# Side-chain replacements in a nanobody against a Pseudomonas acyltransferase

Our target is the RTX toxin-activating lysine-acyltransferase from Pseudomonas.

Target sequence: MSKKYKIFNECKKSSIDEQAKTLGFAFWIAMQCPEYCLFRLIDLRAWLMPAIQHKQIMLFFDAFDNPIGYVTWANLAADAEDRLLNDPNFLLHECEWDEGNRTWIIDCCFPFGGAVLAMPELRGKFISQSISSVHWARRAGDYSVRKVVSCTV

Starting nanobody, numbered sequentially along the chain: EVQLVESGGGVVQPGGSLRLSCAASGFDISNYSMYWYRQAAGIERELIAAITPFGTTNYVDSVKGRFTISRDNSENTMYLQMNSLRAEDTGLYYCARLIRPEEVTPESGDYIWGQGTLVTVSS

Co-folded model of the target and the binder:
Amino acid sequence: MSKKYKIFNECKKSSIDEQAKTLGFAFWIAMQCPEYCLFRLIDLRAWLMPAIQHKQIMLFFDAFDNPIGYVTWANLAADAEDRLLNDPNFLLHECEWDEGNRTWIIDCCFPFGGAVLAMPELRGKFISQSISSVHWARRAGDYSVRKVVSCTV
Amino acid sequence: EVQLVESGGGVVQPGGSLRLSCAASGFDISNYSMYWYRQAAGIERELIAAITPFGTTNYVDSVKGRFTISRDNSENTMYLQMNSLRAEDTGLYYCARLIRPEEVTPESGDYIWGQGTLVTVSS
């Protein structure tokens, strides 16, 4: 079965060229999401740049190399996890994105669909990083956590 | 309800032309990447063309230069202009859109599909 998408998940070095390319594709995707249409530059700095700098982002493309989605994650210590669960206005400090062993999907943006195709690739990535479980939050309209989903990798 | 309906298929001689239409309802076509697939008898569906929300178009090599994908956002309709048709272009043509996360069910595939329109290229 041929892949319906391609993956850009190897950042061998943190060159500014690679970071800029990754940011460009992630922003291109985010611009298509109605939920993100009013994002300010500070929102990009807070939620995309740390993931890119820590290499905790995976980009997905269709068979024609059109960007279709991205996923970001953080490896949280207990105190940052507690704030994620309990503070609807929480913000991760840049170093908190990779401070512990509690792995959380922070953003999953697929404005054109296709997130289901990404799941096996995400599992493979997390296994390669010795990550055994992954979590994410479903949030209510006031951004409080409605439900936590946990998945064994 | 999200729906895609293809039309414009028919029988045409080699070297001829057809224009396929894909009428969309239940969503705004301008906000999605849209795809044309075709399926010859006995083989799997083959991606042949795409158009993105920004208007970028893509084609597989076998149709490049002969087929043109386009859309009319005011009619919520995508088109495939097929010129210089060959016998190997015969098949069932589908338009498709990737499924959104909220539309996924245990039984769903990766795409929302139309019912298809048949193109036959024969002497």

Every structure and every effect on binding here is computed by prediction, not measured.

## 1. Y32->W

We begin in the nanobody's CDR1 with Y32->W, which is predicted to be neutral. Tyrosine rests against the target's F112, and tryptophan does the same, with no apparent gain from its larger ring. The starting design remains the reference, our best design so far.

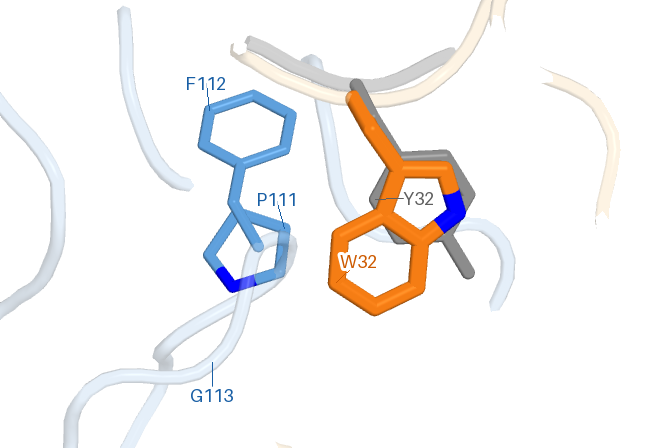
Y32->W, with the old side chain in gray, the new one in orange, and target residues P111, F112 and G113 in blue. Only one of the repeated predictions is pictured each time, with dashes for its possible hydrogen bonds; the discussion ignores those that don't recur across predictions.

## 2. P53->W

With P53->W in CDR2, predicted affinity decreases. The proline also lies against the target's F112, but the tryptophan variant cannot be placed on the target with confidence. A compact, rigid ring may suit this spot better than a bulky one.

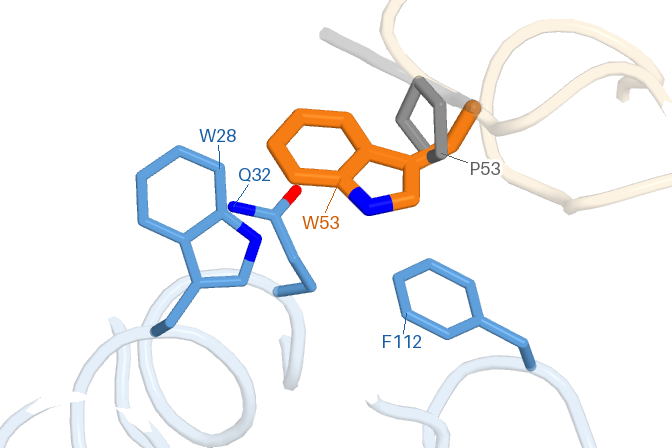
P53->W beside target residues W28, Q32 and F112.

## 3. D110->Q

Moving to CDR3, we try D110->Q, and the modelled interaction gets weaker. Aspartate contacts the target's L117, whereas glutamine leaves us without a reliable binding arrangement. The replacement both lengthens the side chain and removes its charge, and this trial cannot separate the two.

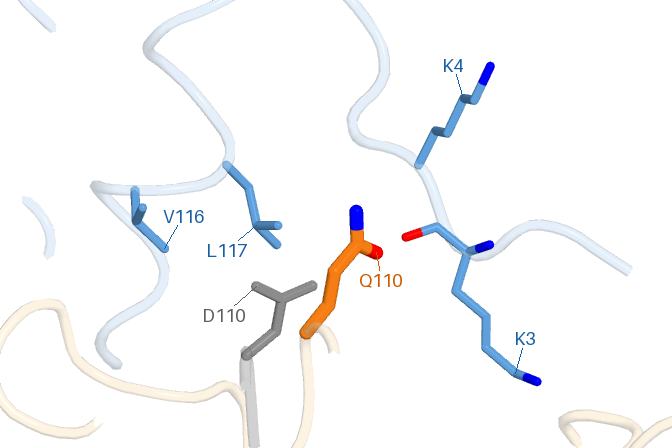
D110->Q with the target's K3, K4, V116 and L117.

## 4. Y32->I

Back in CDR1, Y32->I leaves predicted affinity about the same. Isoleucine takes over the tyrosine's contact with the target's F112, so that contact does not seem to require an aromatic ring. We keep tyrosine.

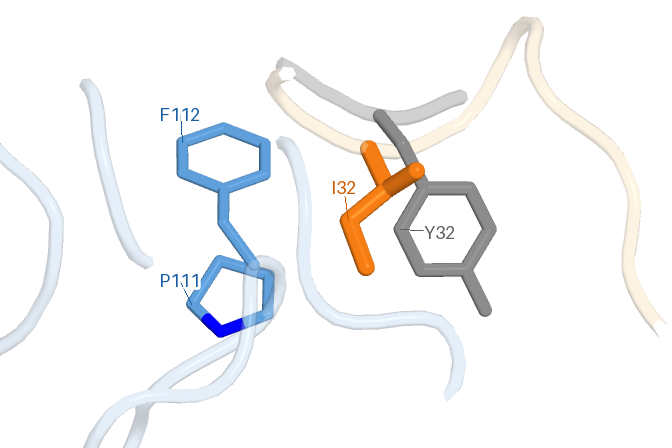
Y32->I next to target residues P111 and F112.

## 5. T52->R

The CDR2 replacement T52->R is expected to reduce affinity. Threonine sits against the target's N66; with arginine, the nanobody's placement becomes uncertain. A long, charged side chain may be hard to accommodate where a short one fits.

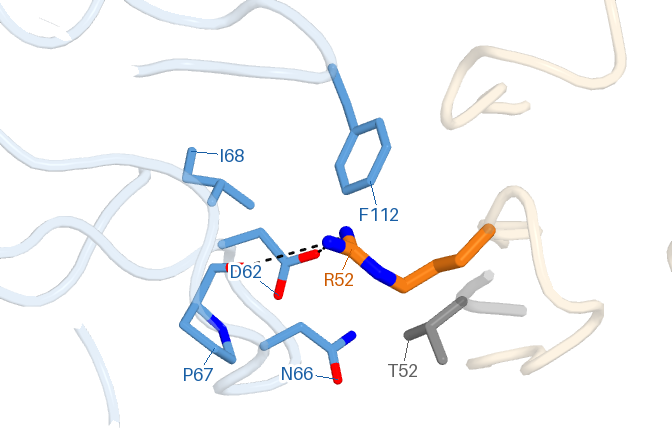
T52->R among the target's D62, N66, P67, I68 and F112.

## 6. N58->F

Staying in CDR2, N58->F is predicted to be strongly deleterious. Asparagine lies against the target's F64 and hydrogen-bonds to its N66. You might imagine two phenylalanines stacking, but no dependable complex emerges, perhaps because the new ring cannot supply that hydrogen bond.

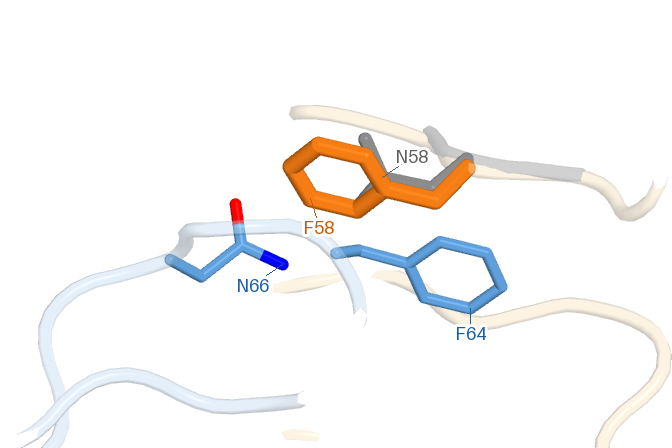
N58->F laid onto the reference's pose, with target residues F64 and N66.

## 7. Y32->L

With Y32->L in CDR1, the modelled interaction is about as strong as before. Leucine keeps the contact with the target's F112, and elsewhere the binder's D110 now touches the target's K4. Position 32 appears to accept a range of hydrophobic shapes. Our reference is still the starting design.

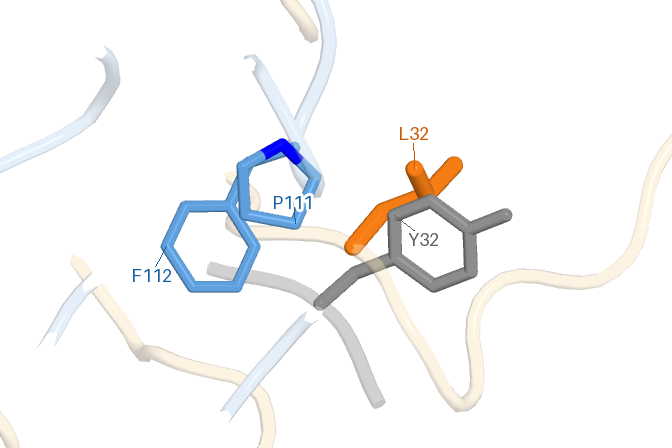
Y32->L alongside the target's P111 and F112.

## 8. D110->G

Now we make D110->G in CDR3, and predicted affinity increases. Where aspartate leans on the target's L117, glycine only grazes it, and the binder's neighboring Y111 comes into contact with that leucine. Removing the side chain plausibly lets an aromatic ring take over from a carboxylate, a poor partner for a hydrophobic residue. This variant becomes the reference.

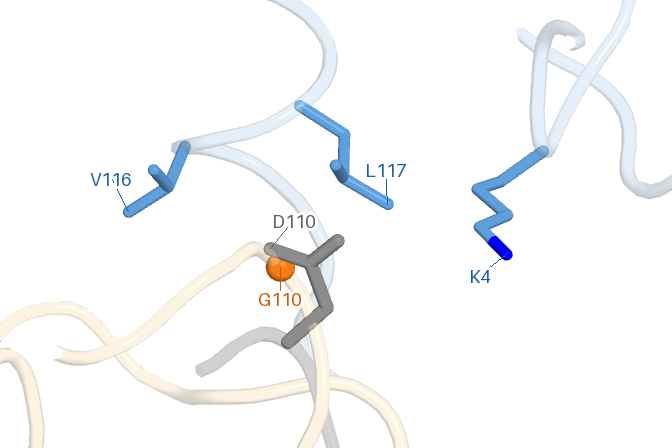
D110->G with target residues K4, V116 and L117.

## 9. L98->G

Also in CDR3, L98->G makes the modelled interaction much weaker. In the current reference, leucine nestles against the target's I68, G113 and G114. Glycine has no side chain to fill that space, and the variant finds no convincing fit, suggesting that this packing anchors the loop.

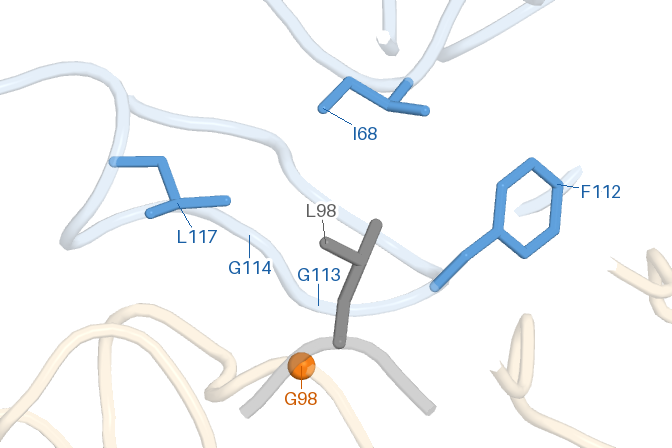
L98->G amid the target's I68, F112, G113, G114 and L117.

## 10. L98->W

Going larger, L98->W is expected to reduce affinity. Tryptophan retains the leucine's partners and also reaches the target's D62, F112 and L117. The contacts alone do not explain the decline, though the ring may crowd a space better matched to leucine. Touching more of the target does not guarantee a better design.

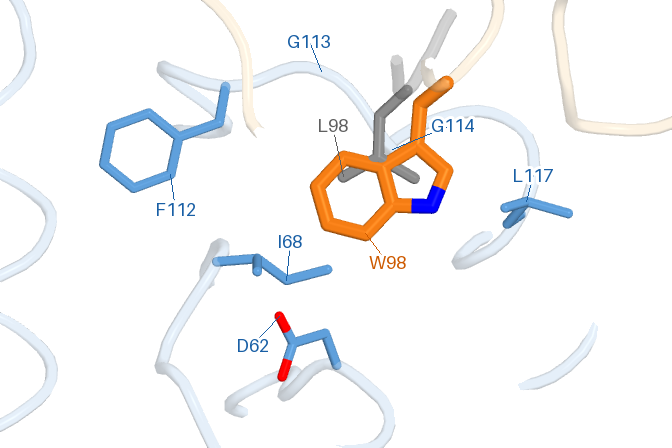
L98->W with target residues D62, I68, F112, G113, G114 and L117.

## 11. Y35->A

In CDR1, Y35->A sharply decreases predicted affinity. Tyrosine both presses against the target's D62 and hydrogen-bonds to it. Alanine lacks the reach and the hydroxyl, a likely reason that the variant has no well-defined position on the target.

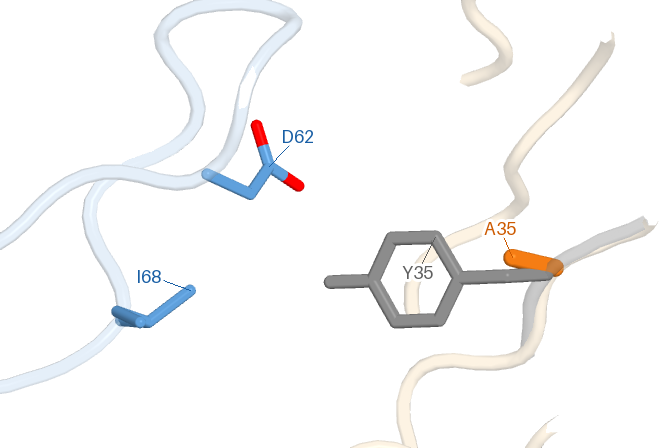
Y35->A laid onto the reference's pose, with the target's D62 and I68.

## 12. I99->L

Next comes I99->L in CDR3, and the modelled interaction gets far weaker. Isoleucine touches the target's V116, while its backbone hydrogen-bonds to the backbone of the target's G114. Leucine gives no trustworthy complex. Since the two are isomers, we may suspect shape: moving the branch could disturb the backbone pairing.

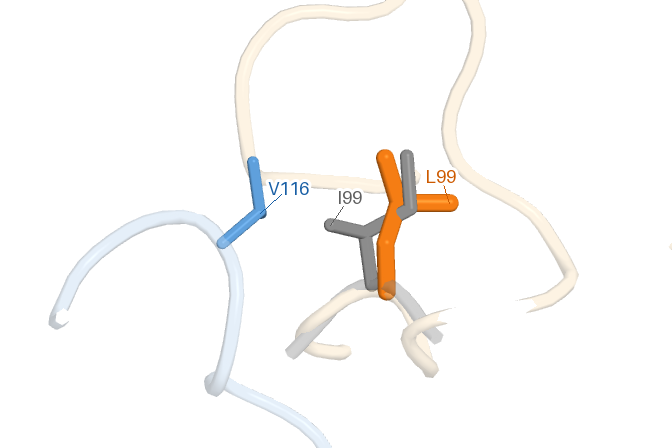
I99->L beside the target's V116.

## 13. G110->R

The CDR3 replacement G110->R is expected to reduce affinity greatly. Glycine just brushes the target's L117, and with arginine the binding geometry is unresolved. Bulk might displace the binder's Y111, and positive charge might be unwelcome near the target's K3 and K4. Both aspartate and glutamine also trail glycine, consistent with limited room.

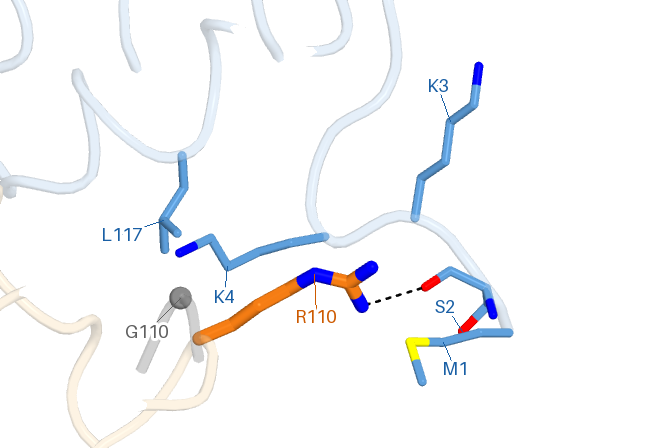
G110->R with target residues M1, S2, K3, K4 and L117.

## 14. I99->G

I99->G, again in CDR3, is predicted to be beneficial. Glycine gives up the side-chain contact with the target's V116 but preserves the backbone hydrogen bond to its G114. That bond seems to be what matters here, and glycine may let the loop settle around it more easily. The reference now carries both G99 and G110.

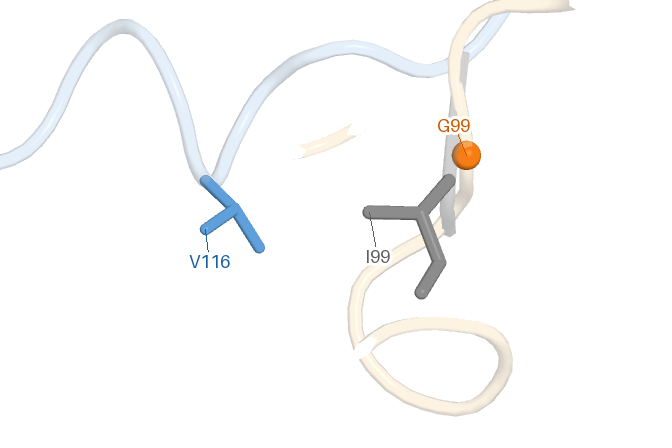
I99->G next to target residue V116.

## 15. N58->M

We return to CDR2 for N58->M, and predicted affinity decreases steeply. Methionine is flexible and could in principle cover the target's F64, but it cannot reproduce the asparagine's hydrogen bond to the target's N66. That loss may be why no clear binding mode appears.

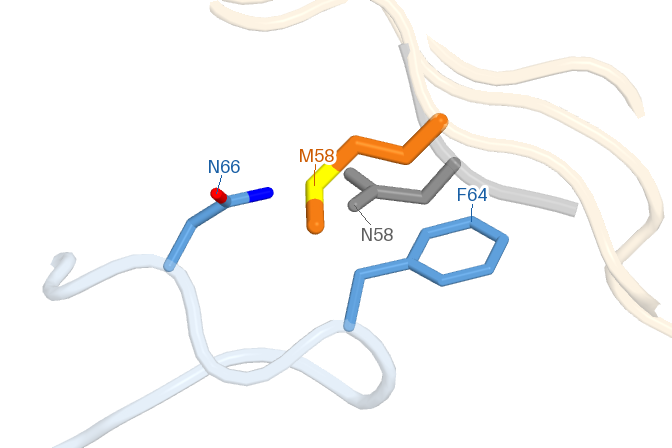
N58->M with the target's F64 and N66.

## 16. N58->L

At the same position, N58->L is predicted to be highly deleterious. Leucine is close to asparagine in shape, yet the contacts with the target's F64 and N66 give way to an uncertain placement. Taken with phenylalanine and methionine, this points to a need for the polar amide.

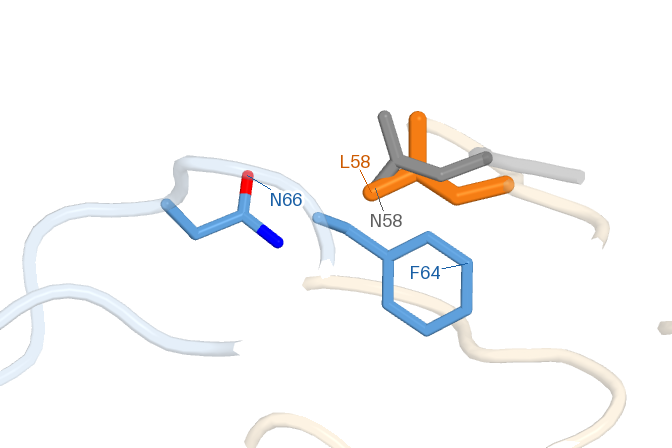
N58->L alongside target residues F64 and N66.

## 17. G99->Y

With G99->Y in CDR3, the modelled interaction becomes much weaker. Glycine pairs with the backbone of the target's G114, whereas the tyrosine variant cannot be positioned reliably. Its ring may obstruct that close approach, at a site that tolerates isoleucine but disfavors leucine.

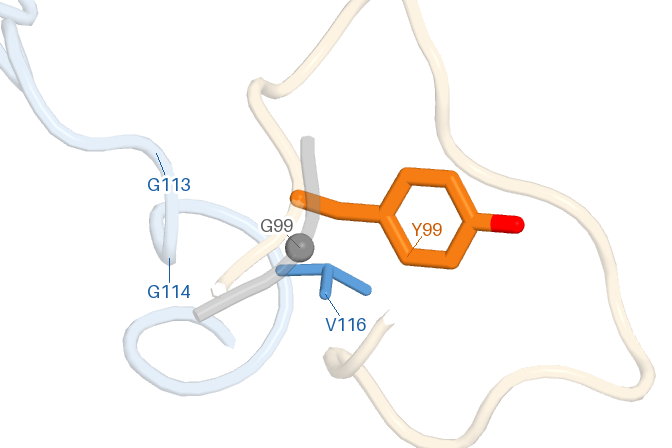
G99->Y near the target's G113, G114 and V116.

## 18. S33->I

In CDR1, S33->I is expected to enhance affinity greatly. Serine has no consistent contact with the target, while isoleucine reaches the target's F112. The binder's T52 loses its contact with the target's N66, but the added hydrophobic cover on the phenyl ring apparently outweighs that. We take this variant as the reference.

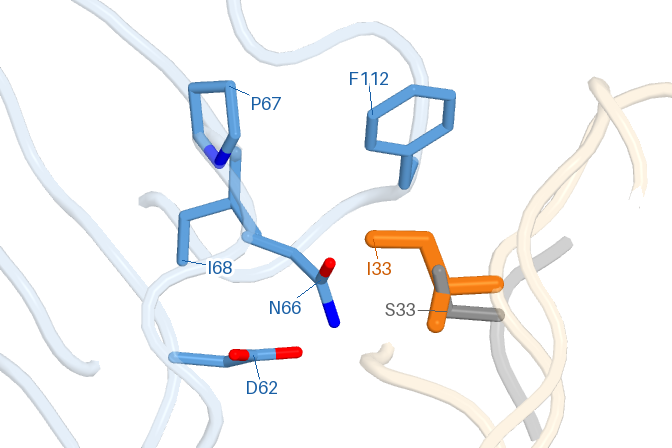
S33->I among target residues D62, N66, P67, I68 and F112.

## What this target wants from a binder

The best design of the series is S33->I + I99->G + D110->G. Its interface is confidently modelled, and its predicted affinity is far above that of the start.

Final sequence: EVQLVESGGGVVQPGGSLRLSCAASGFDISNYIMYWYRQAAGIERELIAAITPFGTTNYVDSVKGRFTISRDNSENTMYLQMNSLRAEDTGLYYCARLGRPEEVTPESGGYIWGQGTLVTVSS

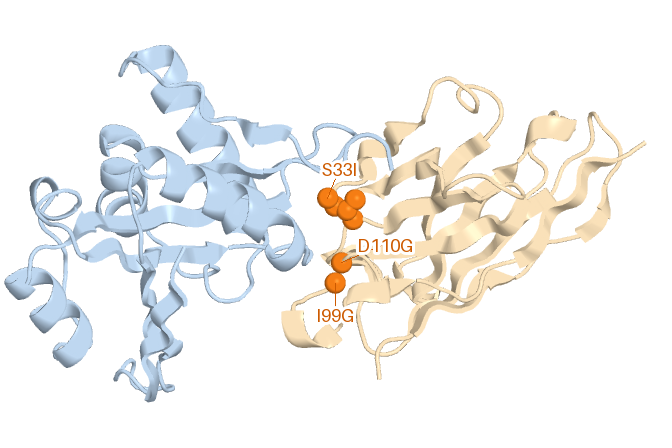
The whole final complex, with the target in pale blue, the binder in pale orange, and the side chains that differ from the start as orange spheres.

The predictions favor hydrophobic cover around the target's F112, supplied by the binder's Y32, I33 and P53. Position 32 takes aromatic and aliphatic residues alike, while position 33 much prefers isoleucine to serine. Further packing, untested by these trials, puts the binder's F54 against the target's helical W28, M31 and Q32, and the binder's L47, A50 and V60 against the target's F64.

They also favor keeping polar partners for the target's D62 and N66: tyrosine at binder position 35 and asparagine at 58, respectively.

In CDR3, the preferred pattern is a medium-sized hydrophobic residue, leucine, at 98, with glycine at 99 and 110. The binder's G99 pairs with the backbone of the target's G114, and its R100 hydrogen-bonds to the backbone of the target's P111. The binder's P101 and Y111 then cover the target's V116 and L117.

What the predictions disfavor is trading the hydrogen bonds at binder positions 35 and 58 for nonpolar side chains, stripping or enlarging L98, and introducing long or bulky residues at 52, 53, 99 or 110.